A tryptophan on a loop of phosphoribosylglycinamide formyltransferase from Actinomycetes marked the target site, where two helices of a 67-residue minibinder gathered around its ring. Every structure and binding effect here was computed, and none was measured.

Target: MPHPVMFSEHDPGLADVRAIALAFPGAVEKISWGRPVFCAPKMFAVYGGSEKGEAKGVHVPYPHALLIKVDDSDRRALVQDRRYFFPAYLGPFGWLGLDLTATVVDWTEVRELLDASYRMVAPKKLLRQLDQRQSGSGPDMIRSETP

Starting binder: TLRERYRELLEALYERWRGRGPPDPFSDFALAVEVLAGSDADSGDADGEETFEFLLEEFEEDIREEQ

Co-folded model of the target and the binder:
């Protein structure tokens, strides 16, 4: 039997996470083990997660969360913030979860989290493309020649 | 490929564990394997296997039934 789907298309924040994550160079969405994941080509974000509970085998679900990789300096600041949790198994490897239903979401903050996570995993070719877009070297409309 | 090997292992493990509880613990574990061990492009063989073994031990201990 395939793994059950663990999200709904209208879940809180999913449409906004998709719009931001899929705008990065080379980013694609996959459904992996019941959750939307965003890759370029390595995963840089997951929608939905859980935290290990106090009892063995009990996880605290966060079905409306953004999981992202965070560098050590940002992680030290963010673990003081109650909106964040340690995703099971990924937490020890530098990932944090942000509960998108805990408070009103600051989408500027989410854009910065996704950008930082993407930059930690994406290959240099894609990072160069991202840098050119953010330097303002071109409009949203494509003016480049075709091959 | 290494990614295909880990996916096959995860599918076999899922077939053994499904229906024993909520799907969250297995989903969390399997995604961690794909994120941390299953990357084809930049993984070294030794690093990926060591990471997979660590995650598997964590998962097995997490879901081990109390005697």
């Amino acid at each position: 039997m395939p793994h059950p789907v663990m999200f709904s298309e209208h879940d809180p924040g999913l449409a906004d996470v998709r719009a931001i994550a899929l705008a990065f160079p080379g980013a694609v969405e996959k459904i992996s083990w019941g959750r939307p994941v965003f890759c370029a080509p390595k995963m840089f974000a997951v929608y939905g997660g859980s935290e290990k509970g106090e009892a063995k085998g009990v996880h605290v679900p966060y079905p409306h969360a953004l999981l992202i990789k965070v560098d050590d300096s940002d992680r030290r600041a963010l673990v003081q913030d109650r909106r964040y949790f340690f995703p099971a198994y990924l937490g020890p490897f530098g990932w944090l979860g942000l509960d998108l239903t805990a408070t009103v979401v600051d989408w500027t903050e989410v854009r910065e989290l996704l950008d930082a996570s993407y930059r930690m995993v994406a290959p240099k070719k894609l990072l160069r493309q991202l840098d050119q877009r953010q330097s303002g070297s071109g409009p949203d409309m494509i003016r480049s020649e075709t091959p | 490929t290494l990614r295909e090997r880990y996916r096959e292992l995860l599918e076999a493990l899922y077939e053994r564990w499904r229906g024993r509880g909520p799907p969250d613990p297995f989903s969390d574990f399997a995604l961690a394997v794909e994120v941390l061990a299953g990357s084809d492009a930049d993984s070294g063989d030794a690093d990926g296997e060591e990471t997979f073994e660590f995650l598997l031990e964590e998962f097995e201990e997490d879901i081990r039934e109390e005697q």

Each variant was compared with the parent sequence, the best design so far. Swapped residues belong to the binder, and the residues they touch belong to the target.

## Around the tryptophan

Y14L and E34L replaced two partners of the target's Trp33, while D62M removed hydrogen bonds to Gly57, His59 and Tyr89, and R64A a faint touch on Lys56. Predicted affinity decreased. Leu34 and Met62 only grazed the target, suggesting that the lost hydrogen bonds mattered.

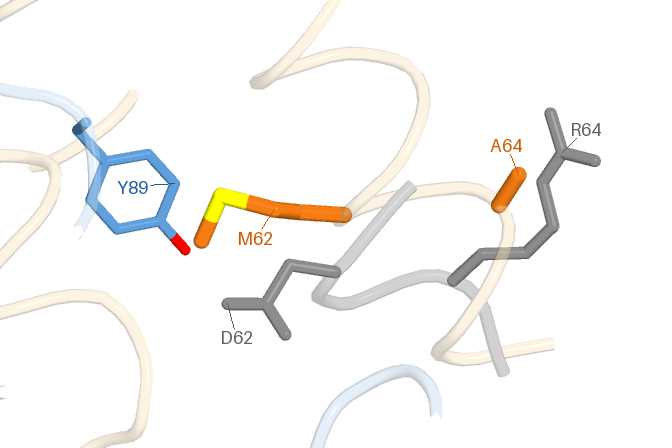
D62M and R64A near Tyr89, old binder overlaid on the new pose, with old side chains gray, new ones orange and target residues blue. Only one of the repeated predictions is pictured each time, with dashes for its possible hydrogen bonds; the text goes by what most predictions agree on, which may be fewer bonds.

## Charge and bulk

A32E and L36F changed helix 2 residues resting on the target's Leu90. E15D shortened a hydrogen-bond partner of Met1, and E66P altered a residue skimming Lys56. Predicted affinity decreased sharply, and no reliable pose emerged. Charge against a hydrophobic patch was one possible cause.

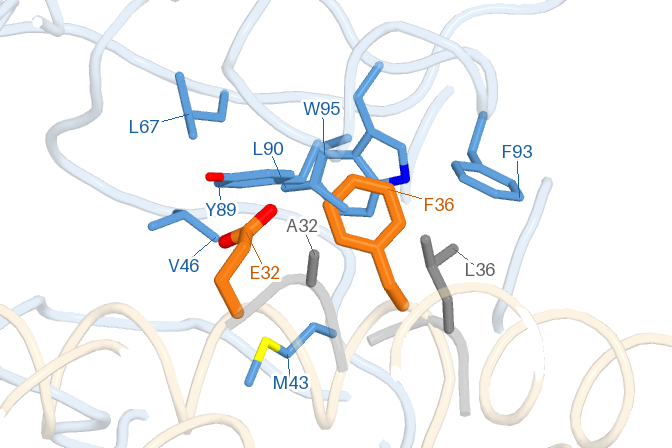
A32E and L36F overlaid on the parent's pose near Tyr89, Leu90 and Phe93.

## The start of helix 2

D24Y replaced an aspartate that touched the target's Met6 and paired with Arg35. L2I, G38S and E66A changed residues with little or no contact. This variant was expected to be a stronger binder and became the parent sequence.

Tyr24 lay across Met6, Ser50, His59 and Pro61 and hydrogen-bonded to the His59 backbone, plausibly outweighing the lost salt bridge. Ser38 reached Lys42 and Ala66 met Gly57, so the credit may be shared.

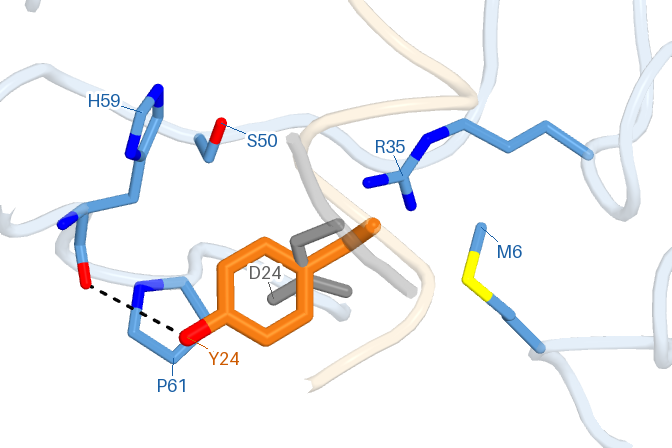
D24Y among Met6, Arg35, Ser50, His59 and Pro61.

## Facing the tyrosine

F29M and A32Y altered residues against the target's Tyr89, and P23V replaced a proline whose backbone bonded to His3. The result was expected to be a much weaker binder. That bond vanished, and the binder's Tyr32 lost touch with Tyr89, perhaps because its ring needed too much room.

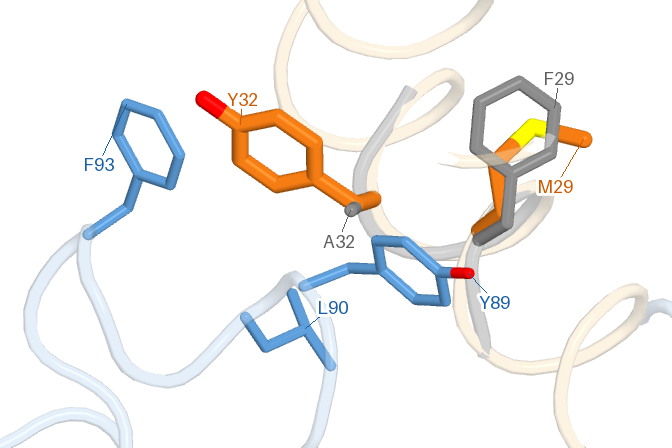
A32Y and F29M beside Tyr89, Leu90 and Phe93.

## Serine to threonine

S27T added a methyl group to a serine bonded to the target's His3 and Trp33. D62M removed polar links to Lys52 and Tyr89, and E65W enlarged a neighbor of Lys56. Predicted affinity decreased. Thr27 kept its hydrogen bonds, making Met62, which could not form a salt bridge, a likelier culprit.

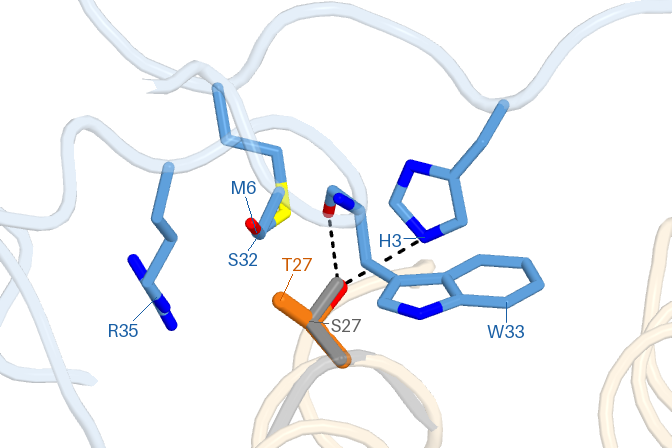
S27T near His3, Trp33 and Arg35.

## Late in helix 2

V35A trimmed a valine nestled among the target's Met43, Leu90, Phe93 and Trp95. S38R and E65Q changed residues touching Lys42 and Lys56, respectively. A steep decrease in predicted affinity followed, with no trustworthy pose. Alanine may have left a hollow, and arginine may have repelled Lys42.

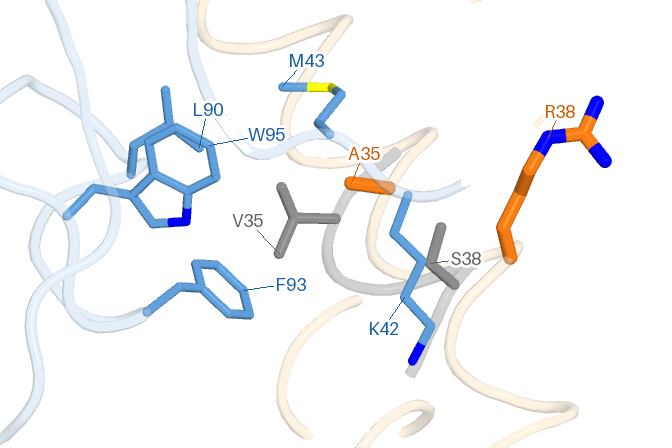
V35A and S38R overlaid on the parent's pose near Lys42, Met43 and Trp95.

## Against the strands

L31F enlarged a leucine touching the target's Val37, Met43 and Val46. P23T and E34L replaced hydrogen-bond partners of His3 and Trp33, respectively. The variant was expected to be a weaker binder. Phe31 reached further, to Trp33 and Leu90, but this apparently failed to offset the lost bonds.

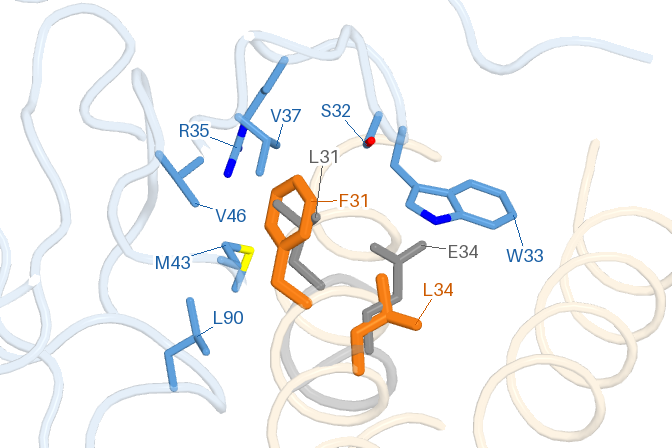
L31F and E34L near Trp33, Val37 and Met43.

## Aromatics for acids

E34Y changed a partner of the target's Trp33, and D62W a partner of Lys52 and Tyr89. R18V and E65D shortened residues touching Met1 and Lys56, respectively. Predicted affinity decreased. Both aromatics made hydrogen bonds, but losing the Lys52 salt bridge and most contact with Met1 may have cost more.

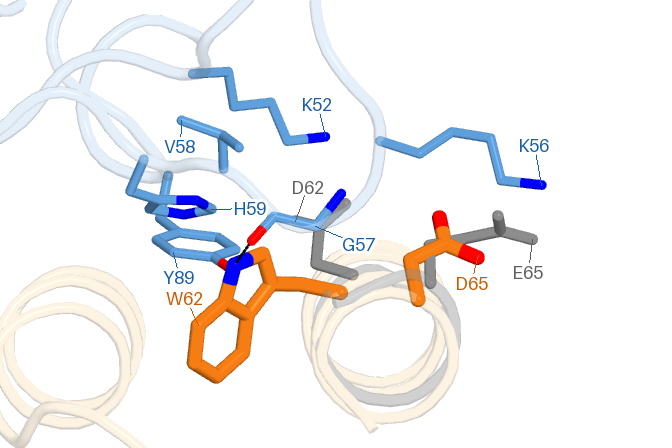
D62W and E65D near Lys52, Lys56, Gly57 and His59.

## Rings on either side

L10F and E34N altered contacts with the target's Trp33, while A32E put an acid against Tyr89, Leu90 and Phe93. Predicted affinity decreased greatly. Phe10 and Asn34 scarcely reached the tryptophan, and Glu32 sat against hydrophobic side chains, probably a poor home for charge.

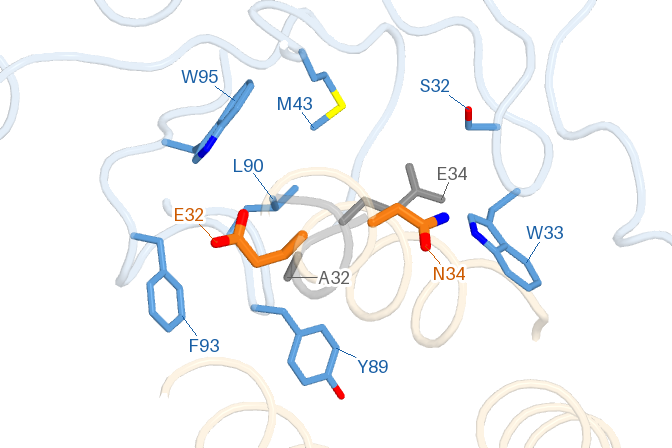
A32E and E34N near Trp33, Leu90 and Phe93.

## Rearranging acids

F26D replaced a ring lying on the target's Trp33, while E58L and D62E changed salt-bridge partners of Lys52. This design was expected to be a far weaker binder. Glu62 kept its bridge, but Asp26 and Leu58 made no lasting contact, which likely explained the loss.

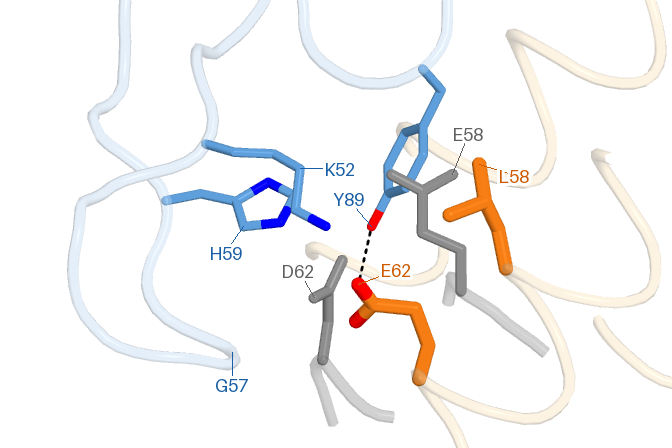
D62E and E58L near Lys52 and Tyr89.

## Nonpolar replacements

D28A removed an aspartate bonded to the target's Arg35 and Ser50. P25V changed a neighbor of His59, and F54A a residue without steady contact. Predicted affinity increased, and all three swaps entered the parent sequence.

Ala28 settled against Ala88 and Tyr89, while Val25 stayed on His59. Burying a methyl group may have been cheaper than stripping water from a carboxylate, though no variant isolated this swap.

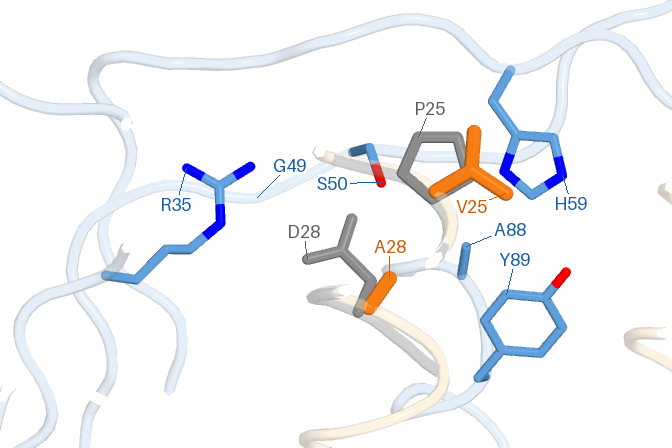
D28A and P25V near Arg35, His59, Ala88 and Tyr89.

## Larger side chains

L10F and E11R changed helix 1 residues beside the target's Trp33, and F59W enlarged a ring on Tyr89. Predicted affinity decreased markedly. Both new rings kept their partners, but the binder's Glu15 and Asp42 lost polar links. The contacts did not clearly explain so large a drop.

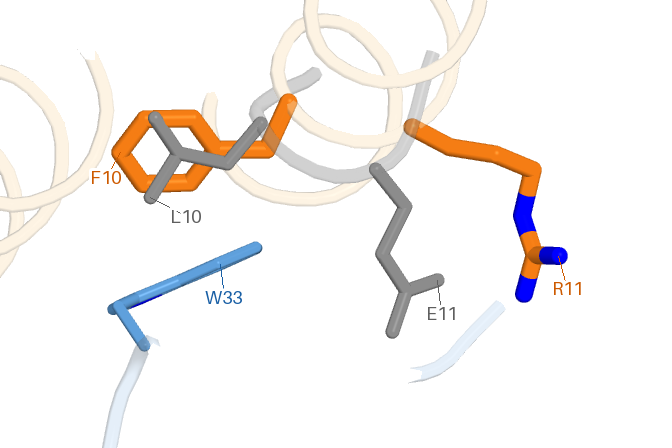
L10F and E11R beside Trp33.

## Alanine to methionine

A28M lengthened the residue against the target's Ala88 and Tyr89. E15Y, F26W and E65Q changed partners of Met1, Trp33 and Lys56, respectively. The expected result was a much weaker binder. Met28 reached Leu67 and Pro87, but Tyr15 lost contact and Trp26 only brushed Trp33, suggesting a disturbed fit.

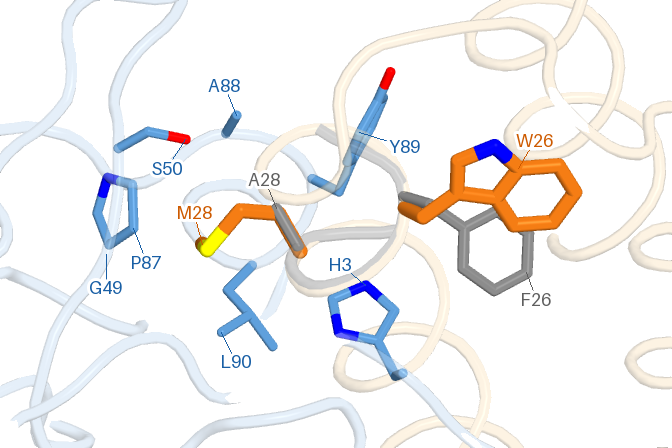
A28M and F26W near His3, Pro87 and Tyr89.

## Leucines in helix 2

Y24L and S27L removed side chains bonded to the backbones of the target's His59 and Trp33, respectively. R7A changed a residue grazing Trp33, and L36Y one on Phe93. Predicted affinity decreased steeply. The leucines still touched the target, but could not supply those hydrogen bonds, a likely cost.

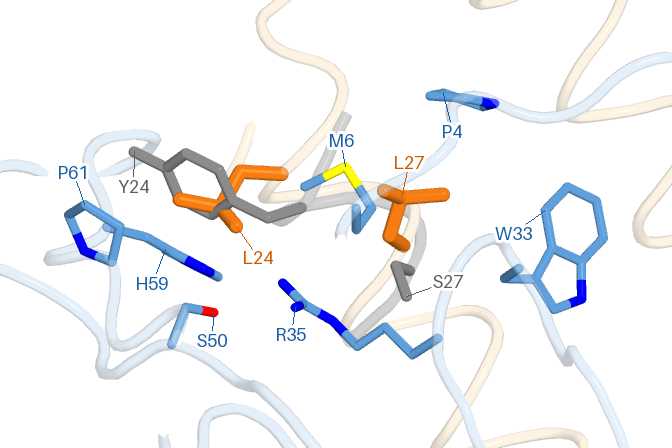
Y24L and S27L near Met6, Trp33 and His59.

## Resizing contacts

L10T and E11D shrank neighbors of the target's Trp33, L36V shortened a contact with Phe93, and A66L enlarged one with Gly57. The variant was expected to be a weaker binder. Leu66 barely reached Gly57 and the binder's Val35 lost Met43, hinting at looser packing.

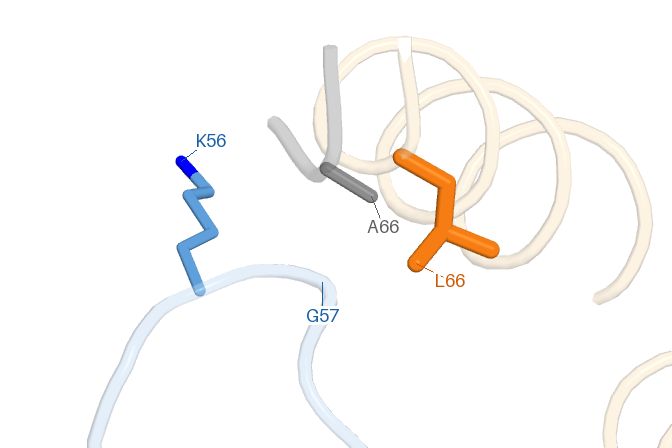
A66L beside Lys56 and Gly57.

## Adjacent aspartates

P23D changed a partner of the target's His3, and Y24D undid the tyrosine spanning Met6 to Pro61. F29L and E65A trimmed contacts with Tyr89 and Lys56, respectively. Predicted affinity decreased. The other three residues kept their partners while Asp24 hardly touched anything, pointing to the missing ring.

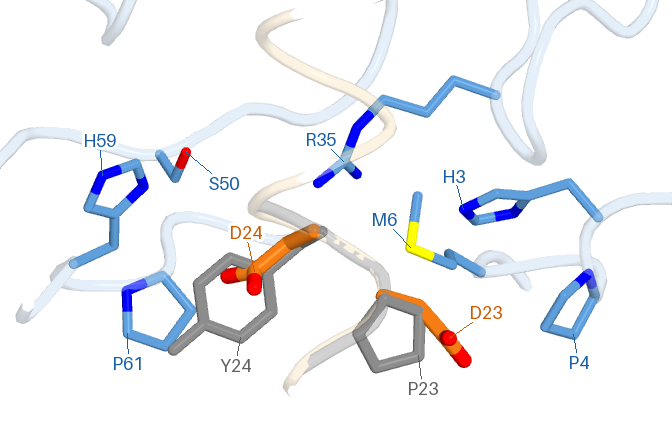
Y24D and P23D near His3, Met6 and Pro61.

## Basic side chains

E58R reversed a charge paired with the target's Lys52. S27H replaced a hydrogen-bond partner of Trp33, V35I enlarged a contact with Leu90, and A66R one with Gly57. A decrease in predicted affinity resulted. His27 bonded to Arg35 instead and Arg66 to Gly57, apparently too little to repay the lost salt bridge and Trp33 bond.

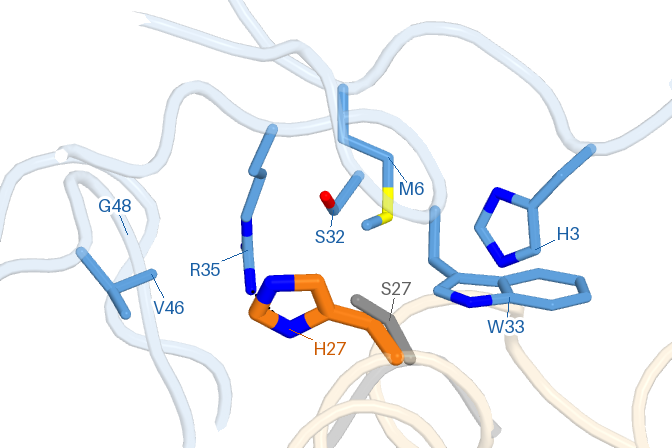
S27H near Met6, Trp33 and Arg35.

## Tyrosine to proline

Y24P removed the ring lying across the target's Met6, Ser50, His59 and Pro61. R7E changed a residue skimming Trp33, and R18K one on Met1. This variant was expected to be a weaker binder. Pro24 retained only Met6, again suggesting that the tyrosine's reach mattered.

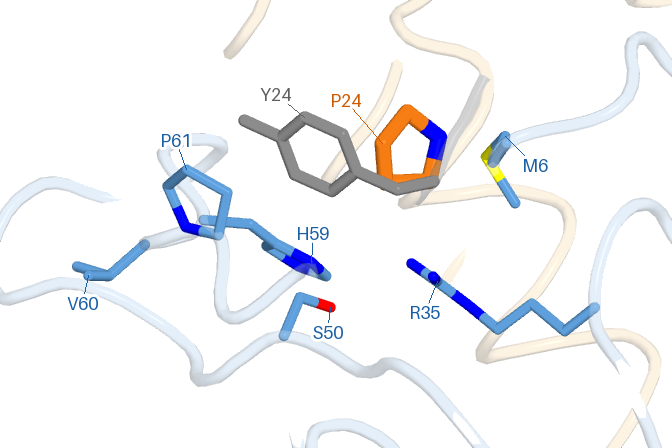
Y24P near Met6, His59 and Pro61.

## What the predictions favor

The best design carried L2I, D24Y, P25V, D28A, G38S, F54A and E66A. It had a confidently modelled interface and was expected to be a far stronger binder than the start.

Final binder: TIRERYRELLEALYERWRGRGPPYVFSAFALAVEVLASSDADSGDADGEETFEALLEEFEEDIREAQ

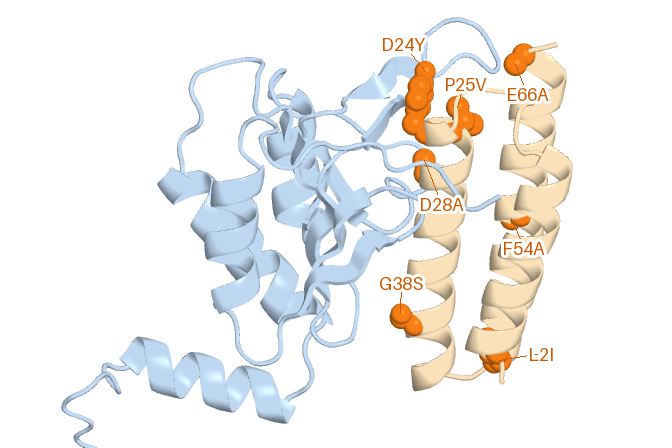
The final complex, target pale blue and binder pale orange, with side chains changed from the start as orange spheres.

Because swaps came in groups, the lessons for single positions remain inferences. The predictions favored surrounding the target's Trp33 with the binder's Leu10, Tyr14 and Phe26, plus hydrogen bonds from Ser27 and Glu34. They also favored tyrosine at binder position 24, spanning the target's Met6, His59 and Pro61.

The hydrophobic patch around the target's Tyr89, Leu90 and Phe93 suited alanines at binder positions 28 and 32 and valine at 35, while its Lys52 suited acids at 58 and 62. Designs fared worse in the predictions when they put charge or bulk at position 32, or traded those hydrogen bonds and salt bridges for nonpolar side chains.